The binder, an antibody Fv, covers a surface of helices, loops and strands on a DUF4242 domain-containing protein from an Actinomycetes bacterium. All structures and outcomes here come from a structural model, so they are plausible predictions that no experiment has checked.

Target: MPKFLIDRNFSKITEDELGEFAKNSKRMAIERFHDVVWHHSHVVIDPDGVVHTFCIYSAPDEARLRAHAAAFGGHQIDSIAIIAGDVDPDEIAV

Starting design: VH: EVQLVESGGGLVQPGGSLRLSCAASGFTISDTWMHWVRQAPGKGLEWVASIFAGNDDKYYADSVKGRFTISADTSKNTAYLQMNSLRAEDTAVYYCARGWGASEMDYWGQGTLVTVSS VL: DIQMTQSPSSLSASVGDRVTITCRASQSIINALAWYQQKPGKAPKLLIYSTLYLHSGVPSRFSGSRSGTDFTLTISSLQPEDFATYYCQQTYDDPGTFGQGTKVEIK

Co-folded model of the target and the binder:
């Protein structure tokens, strides 16, 4: 199953509100989007205080991931990209 | 150039049936949520049903569950609402709408009037 | 279901007035709120999504804000084309429920 990186923009929200969003996102995947698997998210705050999450998901395709992300609001999807692979520094010889 | 065109509304007796169609152009419905929202004369908006057209995920308001069926034919780029066991309180203009973000409905059709009357 | 309580049910205003419309959610919906404008005999039109983002082509005199579960649509300087009914919608969870509407009329 392909892996995707999704950039979600929440504008300015509190840590508690981000926690509530994360709960709703997880519930949605369990209840309605069994083919969308959440692996990990990074919380990033830009210099203006805007909260982003960069989330790693597995899904059959981008349209199915967008359907999961679109099933509830409170954010803007800035981008979705397929993860083509990883580069691990420990595997790079010098 | 996104357009949604509803059809199939009309006058029907209580207990009767109607099938509404929503023909989409300017986008592919298989990648979107499609919604039906109704508005009784002089009243507010009421969500009726939603489908993710690409995989047949469907959701209904409690007031129509068991009586209405939402569906999509992606080969015709068209969504449908089959309305059975119609009641007087189902009288409304029925809009179809596209959802791109979370449930927000960025494009709407013109609506089709359904009148349920003896 | 998440209930949206919209107020006022109607208001009268003059061209150039600052108008505010309030929508309260029955529970936390974070920023998951949309605003729609509807003119008589027409379909609704999306104005604002996720509390504060203007939909394409919407004039900058429209803005949205939130304090807790209270959401506000503001029209900074009312124009003749803004006389309409406005609806909020929670977009947090299914079913995406609407407020009852606020009619903005000419004074």
């Amino acid at each position: 199953m392909p892996k995707f990186l999704i950039d979600r923009n929440f504008s300015k929200i509190t840590e508690d509100e981000l926690g509530e969003f994360a709960k709703n996102s997880k519930r949605m995947a369990i209840e309605r989007f069994h083919d969308v698997v959440w692996h990990h998210s990074h919380v990033v705050i830009d210099p203006d205080g805007v909260v982003h999450t960069f989330c790693i998901y597995s899904a059959p395709d981008e349209a199915r991931l967008r359907a999961h992300a679109a099933a509830f609001g409170g954010h803007q999807i800035d981008s979705i990209a397929i993860i083509a692979g990883d580069v691990d520094p420990d595997e790079i010889a010098v | 150039e996104v357009q949604l065109v509803e059809s199939g509304g009309g006058l029907v007796q209580p207990g009767g049936s109607l099938r509404l169609s929503c023909a989409a152009s300017g986008f592919t419905i298989s990648d979107t949520w499609m919604h039906w929202v109704r508005q009784a004369p002089g009243k507010g908006l009421e969500w009726v049903a939603s489908i993710f057209a690409g995989n047949d995920d469907k959701y209904y308001a409690d007031s129509v569950k068991g009586r209405f069926t939402i569906s999509a034919d992606t080969s015709k780029n068209t969504a449908y609402l089959q309305m059975n066991s119609l009641r007087a309180e189902d009288t409304a203009v029925y809009y179809c709408a596209r959802g791109w973000g979370a449930s927000e409905m960025d494009y709407w059709g013109q609506g089709t009037l359904v009148t349920v009357s003896s | 279901d998440i209930q949206m309580t919209q107020s006022p049910s109607s208001l009268s205003a003059s061209v150039g007035d600052r108008v505010t419309i309030t929508c309260r959610a029955s529970q936390s919906i974070i920023n998951a709120l949309a605003w729609y404008q509807q003119k008589p005999g027409k379909a609704p039109k999306l104005l604002i999504y996720s509390t504060l983002y203007l939909h394409s082509g919407v004039p900058s005199r429209f803005s949205g804000s939130r304090s807790g579960t209270d959401f506000t649509l503001t029209i900074s300087s009312l124009q003749p084309e803004d006389f309409a009914t406005y609806y909020c919608q929670q977009t947090y969870d299914d079913p995406g429920t609407f407020g009852q509407g606020t009619k903005v009329e000419i004074k």

Numbering runs sequentially along each chain. Binder residues are labelled heavy or light, and the others belong to the target.

## Mutant 1

The light chain takes N to K at position 31, Y to L at 92 and D to Y at 93. The starting design has no reliable pose, so their original contacts are unknown. The mutant underperforms in silico, and with its placement also uncertain, no contact explains why.

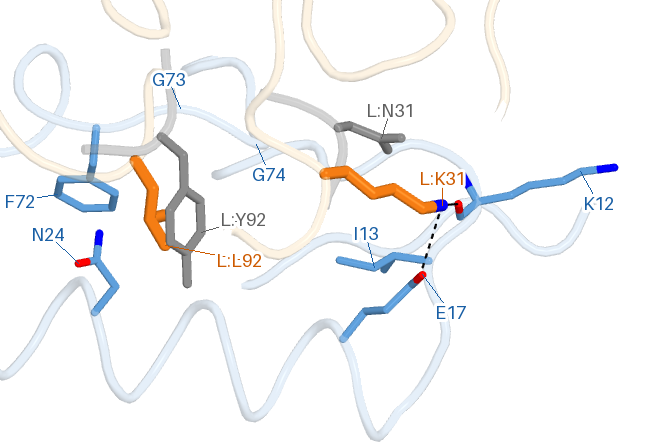
Light N to K at 31 and Y to L at 92 near target E17, N24 and G74, with old side chains gray, new ones orange and the target blue. In every panel, a dashed line is a polar contact in that particular model; a bond that most other predictions lack is treated as absent in the text.

## Mutant 2

Heavy N to D at position 55 and S to G at 103 join light I to L at 30, again without known contacts. The modelled interaction gets weaker. The pose stays unresolved, and the starting design remains the running best.

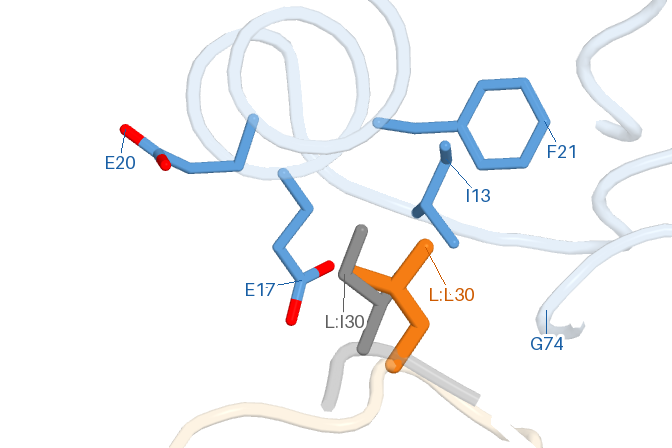
Light I to L at 30, with target E17, E20 and F21.

## Mutant 3

Light CDR3 takes T to R at position 91, whose partners are still unknown. This is predicted to strengthen binding and becomes the running best. A credible pose emerges, with light R91 hydrogen bonded to G73, backbone to backbone. Any residue has that backbone, so the arginine may help indirectly, by settling the loop.

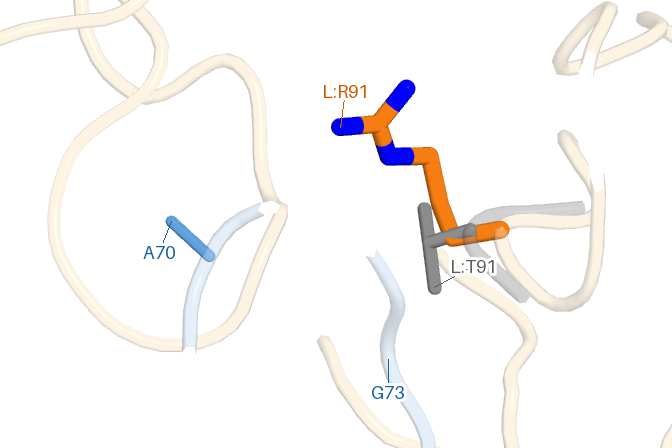
Light T to R at 91, with target A70 and G73.

## Mutant 4

The replacements are heavy Y to R at position 59, heavy S to R at 103 and light D to K at 93. Heavy Y59 packs and hydrogen bonds with R32, heavy S103 lies against A70 and F72 and bonds to the F72 and G73 backbone, and light D93 pairs with R27. The modelled interaction gets much weaker, and the pose becomes uncertain. Added positive charge near target arginines is a plausible cause.

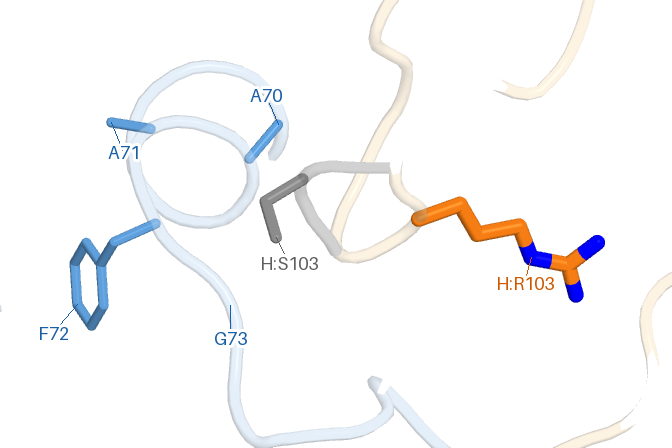
Heavy S to R at 103, laid onto the earlier pose beside target A70, F72 and G73.

## Mutant 5

Light CDR1 takes I to L at position 30, which rests against E17. This is predicted to weaken binding sharply, leaving no dependable pose. The contacts do not explain so large an effect from moving a methyl branch.

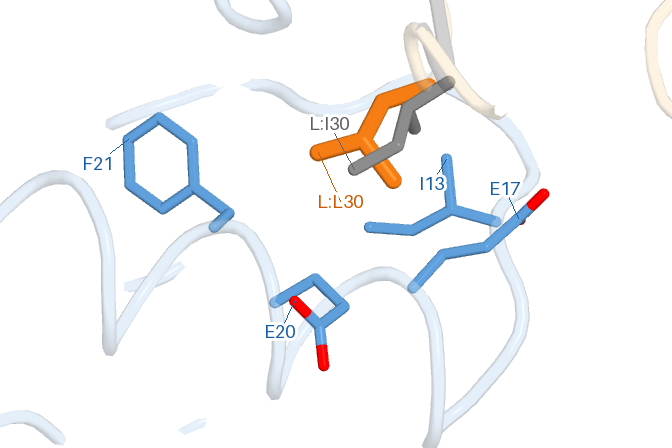
Light I to L at 30, beside target I13, E17 and F21.

## Mutant 6

Heavy A to T at position 102, which touches H75, accompanies light I to L at 30, next to E17. The pair underperforms badly in silico and cannot be placed reliably. The leucine alone does similar damage, so this says little about the threonine.

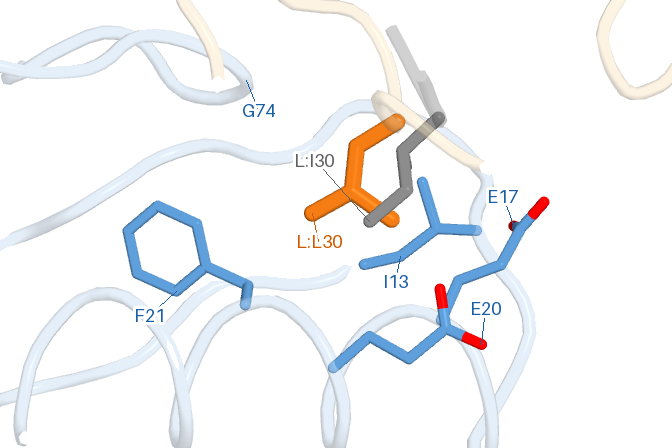
Light I to L at 30, with target E17, F21 and G74.

## Mutant 7

Heavy CDR1 takes D to S at position 31, where the aspartate packs against A63. The modelled interaction gets weaker and the pose loses definition. The acid may suit this helix, which carries R64 and R66, though it forms no salt bridge.

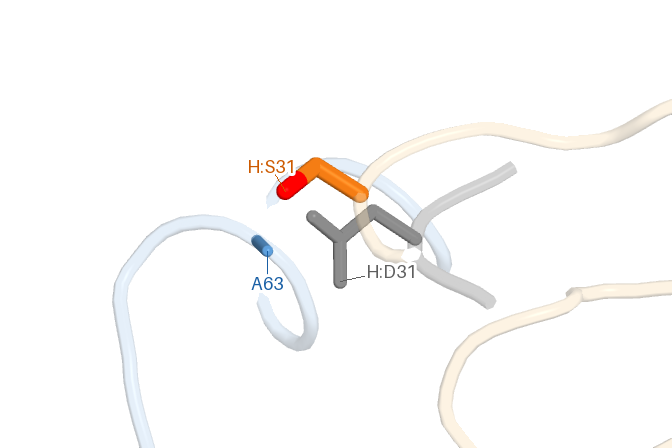
Heavy D to S at 31, with target A63.

## Mutant 8

The same heavy residue beside A63 goes from D to F at position 31. Predicted binding weakens greatly, again without a settled pose. Both small and bulky neutral replacements lose, which suggests that the charge matters and that a ring adds a poor fit.

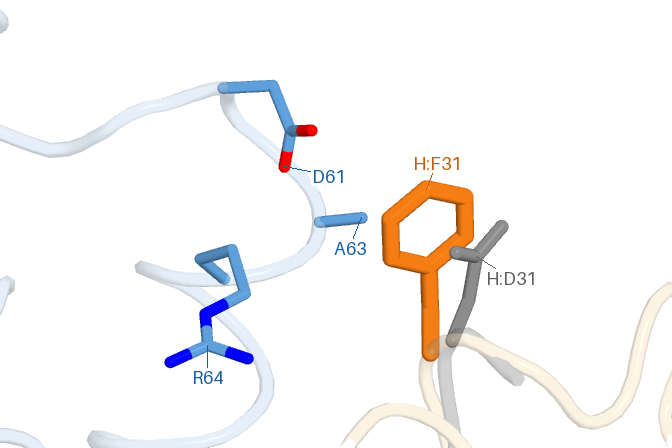
Heavy D to F at 31, laid onto the earlier pose near target D61, A63 and R64.

## Mutant 9

Heavy CDR2 takes Y to R at position 59, which packs and hydrogen bonds with R32. The modelled interaction is essentially unchanged, and the running best stands. Heavy R59 still packs on R32, while a new salt bridge from heavy D57 to R32 may offset their like charges. Mutant 4's loss therefore probably involves its other replacements.

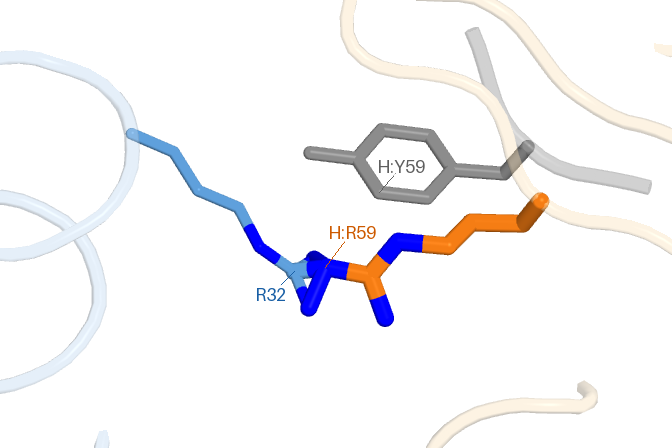
Heavy Y to R at 59, with target R32.

## Mutant 10

The light chain takes S to I at position 50 and Y to R at 92. Light S50 nestles against G74 and H75, hydrogen bonding to their backbone, while the backbone of light Y92 bonds to N24. The mutant underperforms in silico, with no trustworthy pose. Isoleucine lacks serine's hydroxyl and may crowd the loop, but the arginine could also contribute.

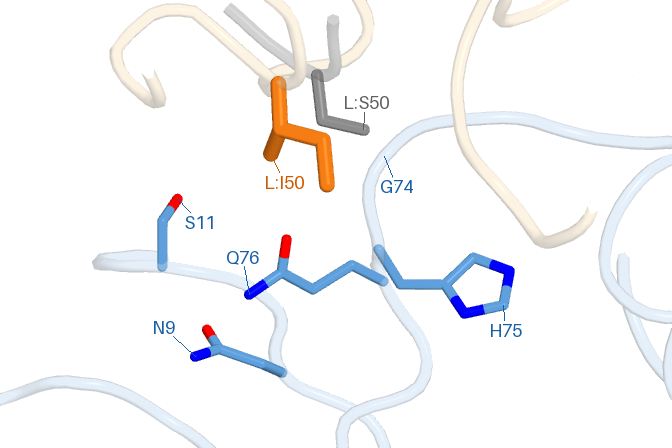
Light S to I at 50, with target G74, H75 and Q76.

## Mutant 11

Heavy D to E at position 57 comes with light Y to W at 49 and S to G at 50. Heavy D57 only grazes R32, light framework Y49 packs and hydrogen bonds with Q76, and light S50 holds G74 and H75. The modelled interaction gets far weaker, and the placement becomes unclear. Losing both hydroxyls may release this part of the target, although no replacement is isolated.

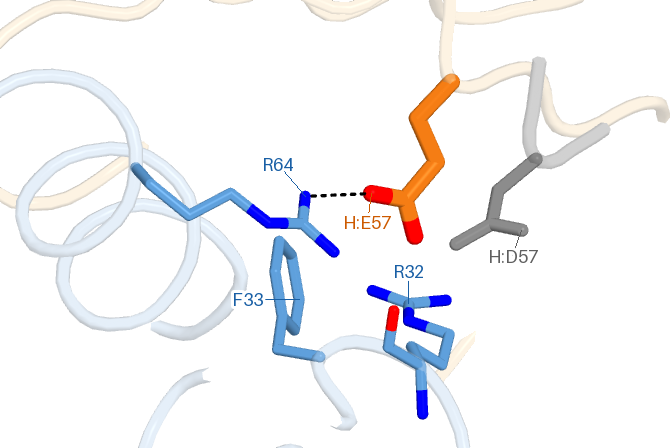
Heavy D to E at 57, with target R32, F33 and R64.

## Mutant 12

The light chain takes Y to F at position 53 and G to K at 96. Light Y53 hydrogen bonds to N9 and packs on Q76, while light G96 has no lasting contact. The pair outperforms the running best in silico and replaces it.

Light F53 packs against N9, H75 and Q76, so the hydroxyl seems dispensable. Light K96 reaches the A71 backbone despite the like charge of nearby R32. Light R91 gains a bond to the A70 backbone, while heavy W33 loses its packing on A70. Carbonyls exposed at a helix end suit positive donors, which may explain the gain, though either replacement could be responsible.

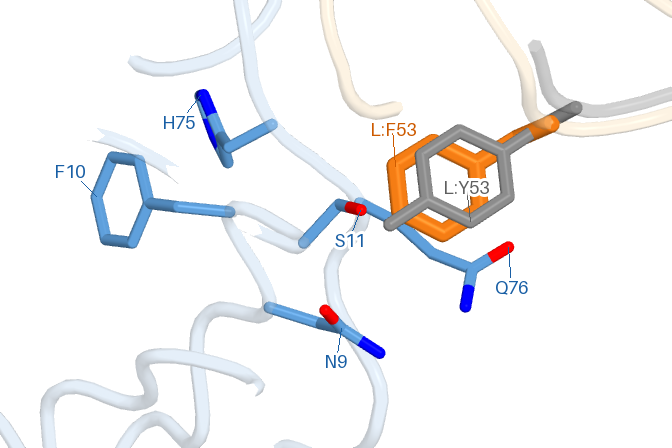
Light Y to F at 53, with target N9, H75 and Q76.

## Mutant 13

The heavy chain takes T to Y at position 32, G to D at 101 and A to T at 102. Heavy T32 has no persistent partner, heavy G101 shares a backbone hydrogen bond with A70, and heavy A102 touches H75. Together they are predicted to strengthen binding, and all are carried forward.

Heavy D101 forms a salt bridge with R66 and packs against it and I77. Heavy T102 fits against A69, G73 and H75 and bonds to the H75 backbone. Charge pairing and a closer fit in CDR3 are likely reasons, although heavy Y32, still without steady contact, could act indirectly.

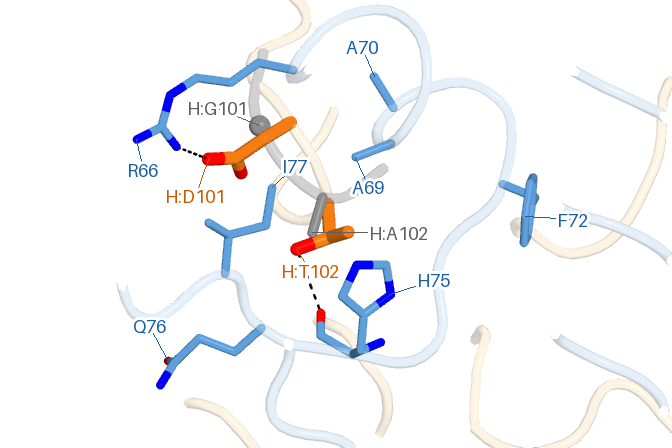
Heavy G to D at 101 and A to T at 102, with target R66, A69, H75 and I77.

## Mutant 14

Heavy S to G at position 103 is paired with light I to L at 30. The serine now has no steady contact, and the isoleucine packs on E17, E20 and F21. The modelled interaction gets much weaker. Light L30 keeps those partners, and heavy G103 just brushes A70. Heavy W100 and D101 lose their packing on R66, while heavy T102 trades A69 for I77, suggesting that glycine unsettles CDR3.

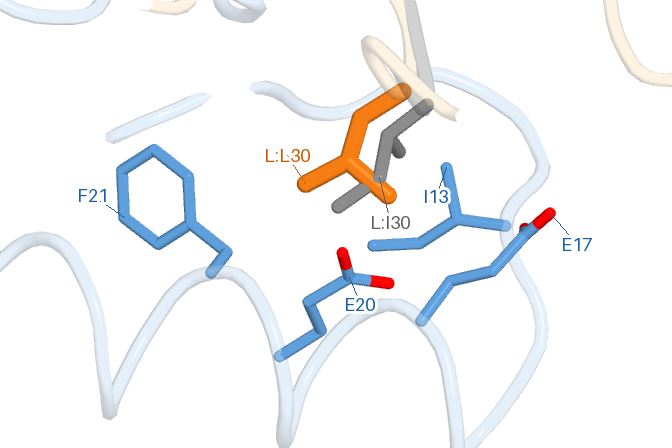
Light I to L at 30, near target E17, E20 and F21.

## Mutant 15

Light I to L at position 30, facing E17, E20 and F21, now comes alone. Predicted binding is about the same, and the running best keeps isoleucine. Leucine makes the same contacts, which points to heavy G103 in the previous loss. The contrast with mutant 5 suggests that tolerance here depends on how well the rest is anchored.

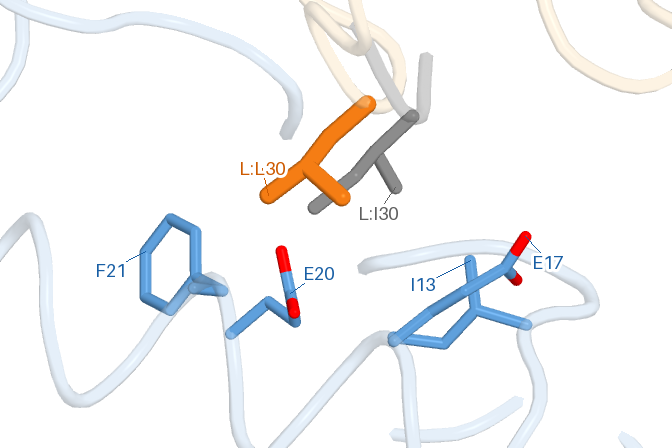
Light I to L at 30, with target I13, E20 and F21.

## Mutant 16

Light CDR2 takes L to G at position 52 and F to S at 53, where the old side chains cover S11, and N9 and Q76, respectively. The mutant underperforms heavily in silico. Light G52 loses contact, and light S53 only hydrogen bonds to Q76. Light S50 gives up its G74 bond and H75 packing, though light Y92 gains a backbone bond to N24. Small residues probably leave these strands too poorly covered.

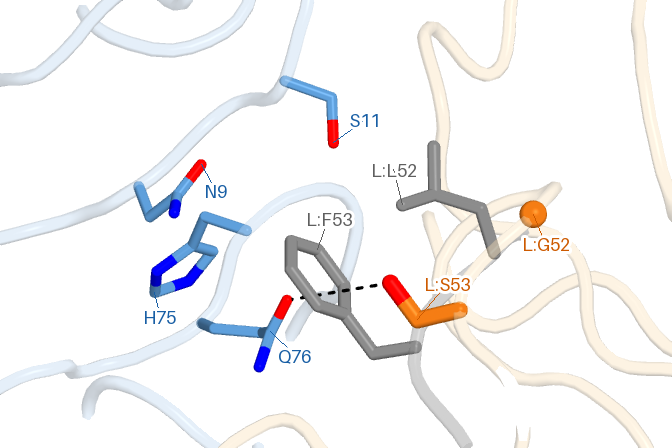
Light L to G at 52 and F to S at 53, with target N9, S11 and Q76.

## Mutant 17

Heavy CDR1 takes W to Y at position 33. The tryptophan packs on F33 and A67 and hydrogen bonds to the A67 backbone. This is predicted to weaken binding. Heavy Y33 keeps the packing and adds A70, and light Y92 gains a backbone bond to N24. The bond to A67 disappears, however, suggesting that the indole NH matters.

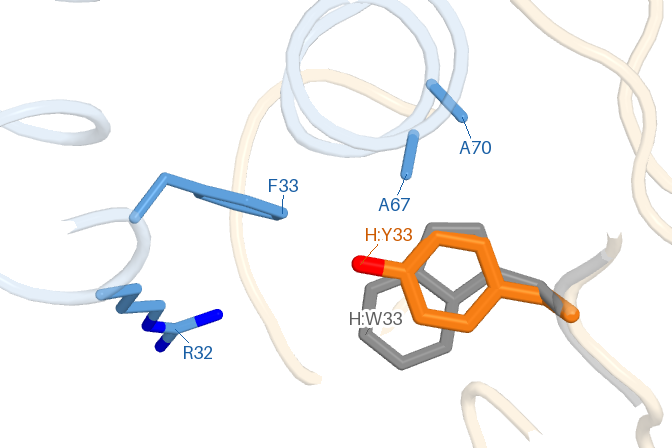
Heavy W to Y at 33, with target F33, A67 and A70.

## What the target favors

The best design overall is mutant 13, which far outperforms the start in silico and has a confidently modelled interface. It carries light R91, F53 and K96 with heavy Y32, D101 and T102.

Final design: VH: EVQLVESGGGLVQPGGSLRLSCAASGFTISDYWMHWVRQAPGKGLEWVASIFAGNDDKYYADSVKGRFTISADTSKNTAYLQMNSLRAEDTAVYYCARGWDTSEMDYWGQGTLVTVSS VL: DIQMTQSPSSLSASVGDRVTITCRASQSIINALAWYQQKPGKAPKLLIYSTLFLHSGVPSRFSGSRSGTDFTLTISSLQPEDFATYYCQQRYDDPKTFGQGTKVEIK

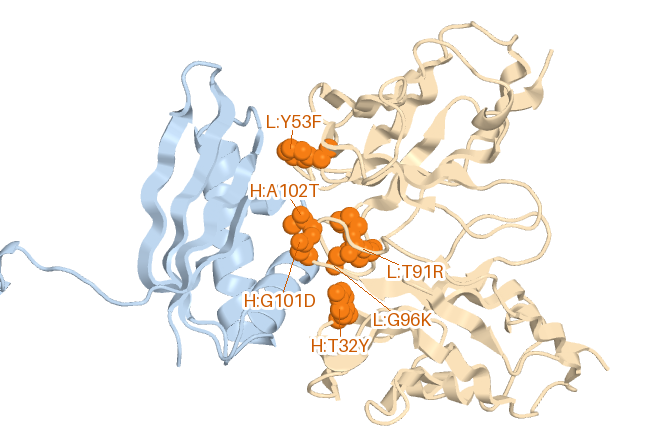
The final complex, with the target pale blue, the binder pale orange and side chains that differ from the start as orange spheres.

The predictions favor hydrogen bond donors facing the target's backbone from A67 to H75: tryptophan at heavy 33, threonine at heavy 102, serine at light 50, and arginine and lysine at light 91 and 96. Around these, they favor complementary charges, with heavy D101 meeting R66, heavy D57 meeting R64, light D94 meeting R32 and light framework R66 meeting E17. The target's strands suit substantial side chains, namely light Y49, L52 and F53, while the patch around F21 suits a branched aliphatic residue at light 30, most dependably isoleucine.

They argue against replacing heavy D31 with serine or phenylalanine, putting glycine at heavy 103, shrinking light 52 and 53 together, or adding several positive charges near the target's arginines. Many of these preferences rest on grouped replacements or final contacts, so individual contributions remain uncertain.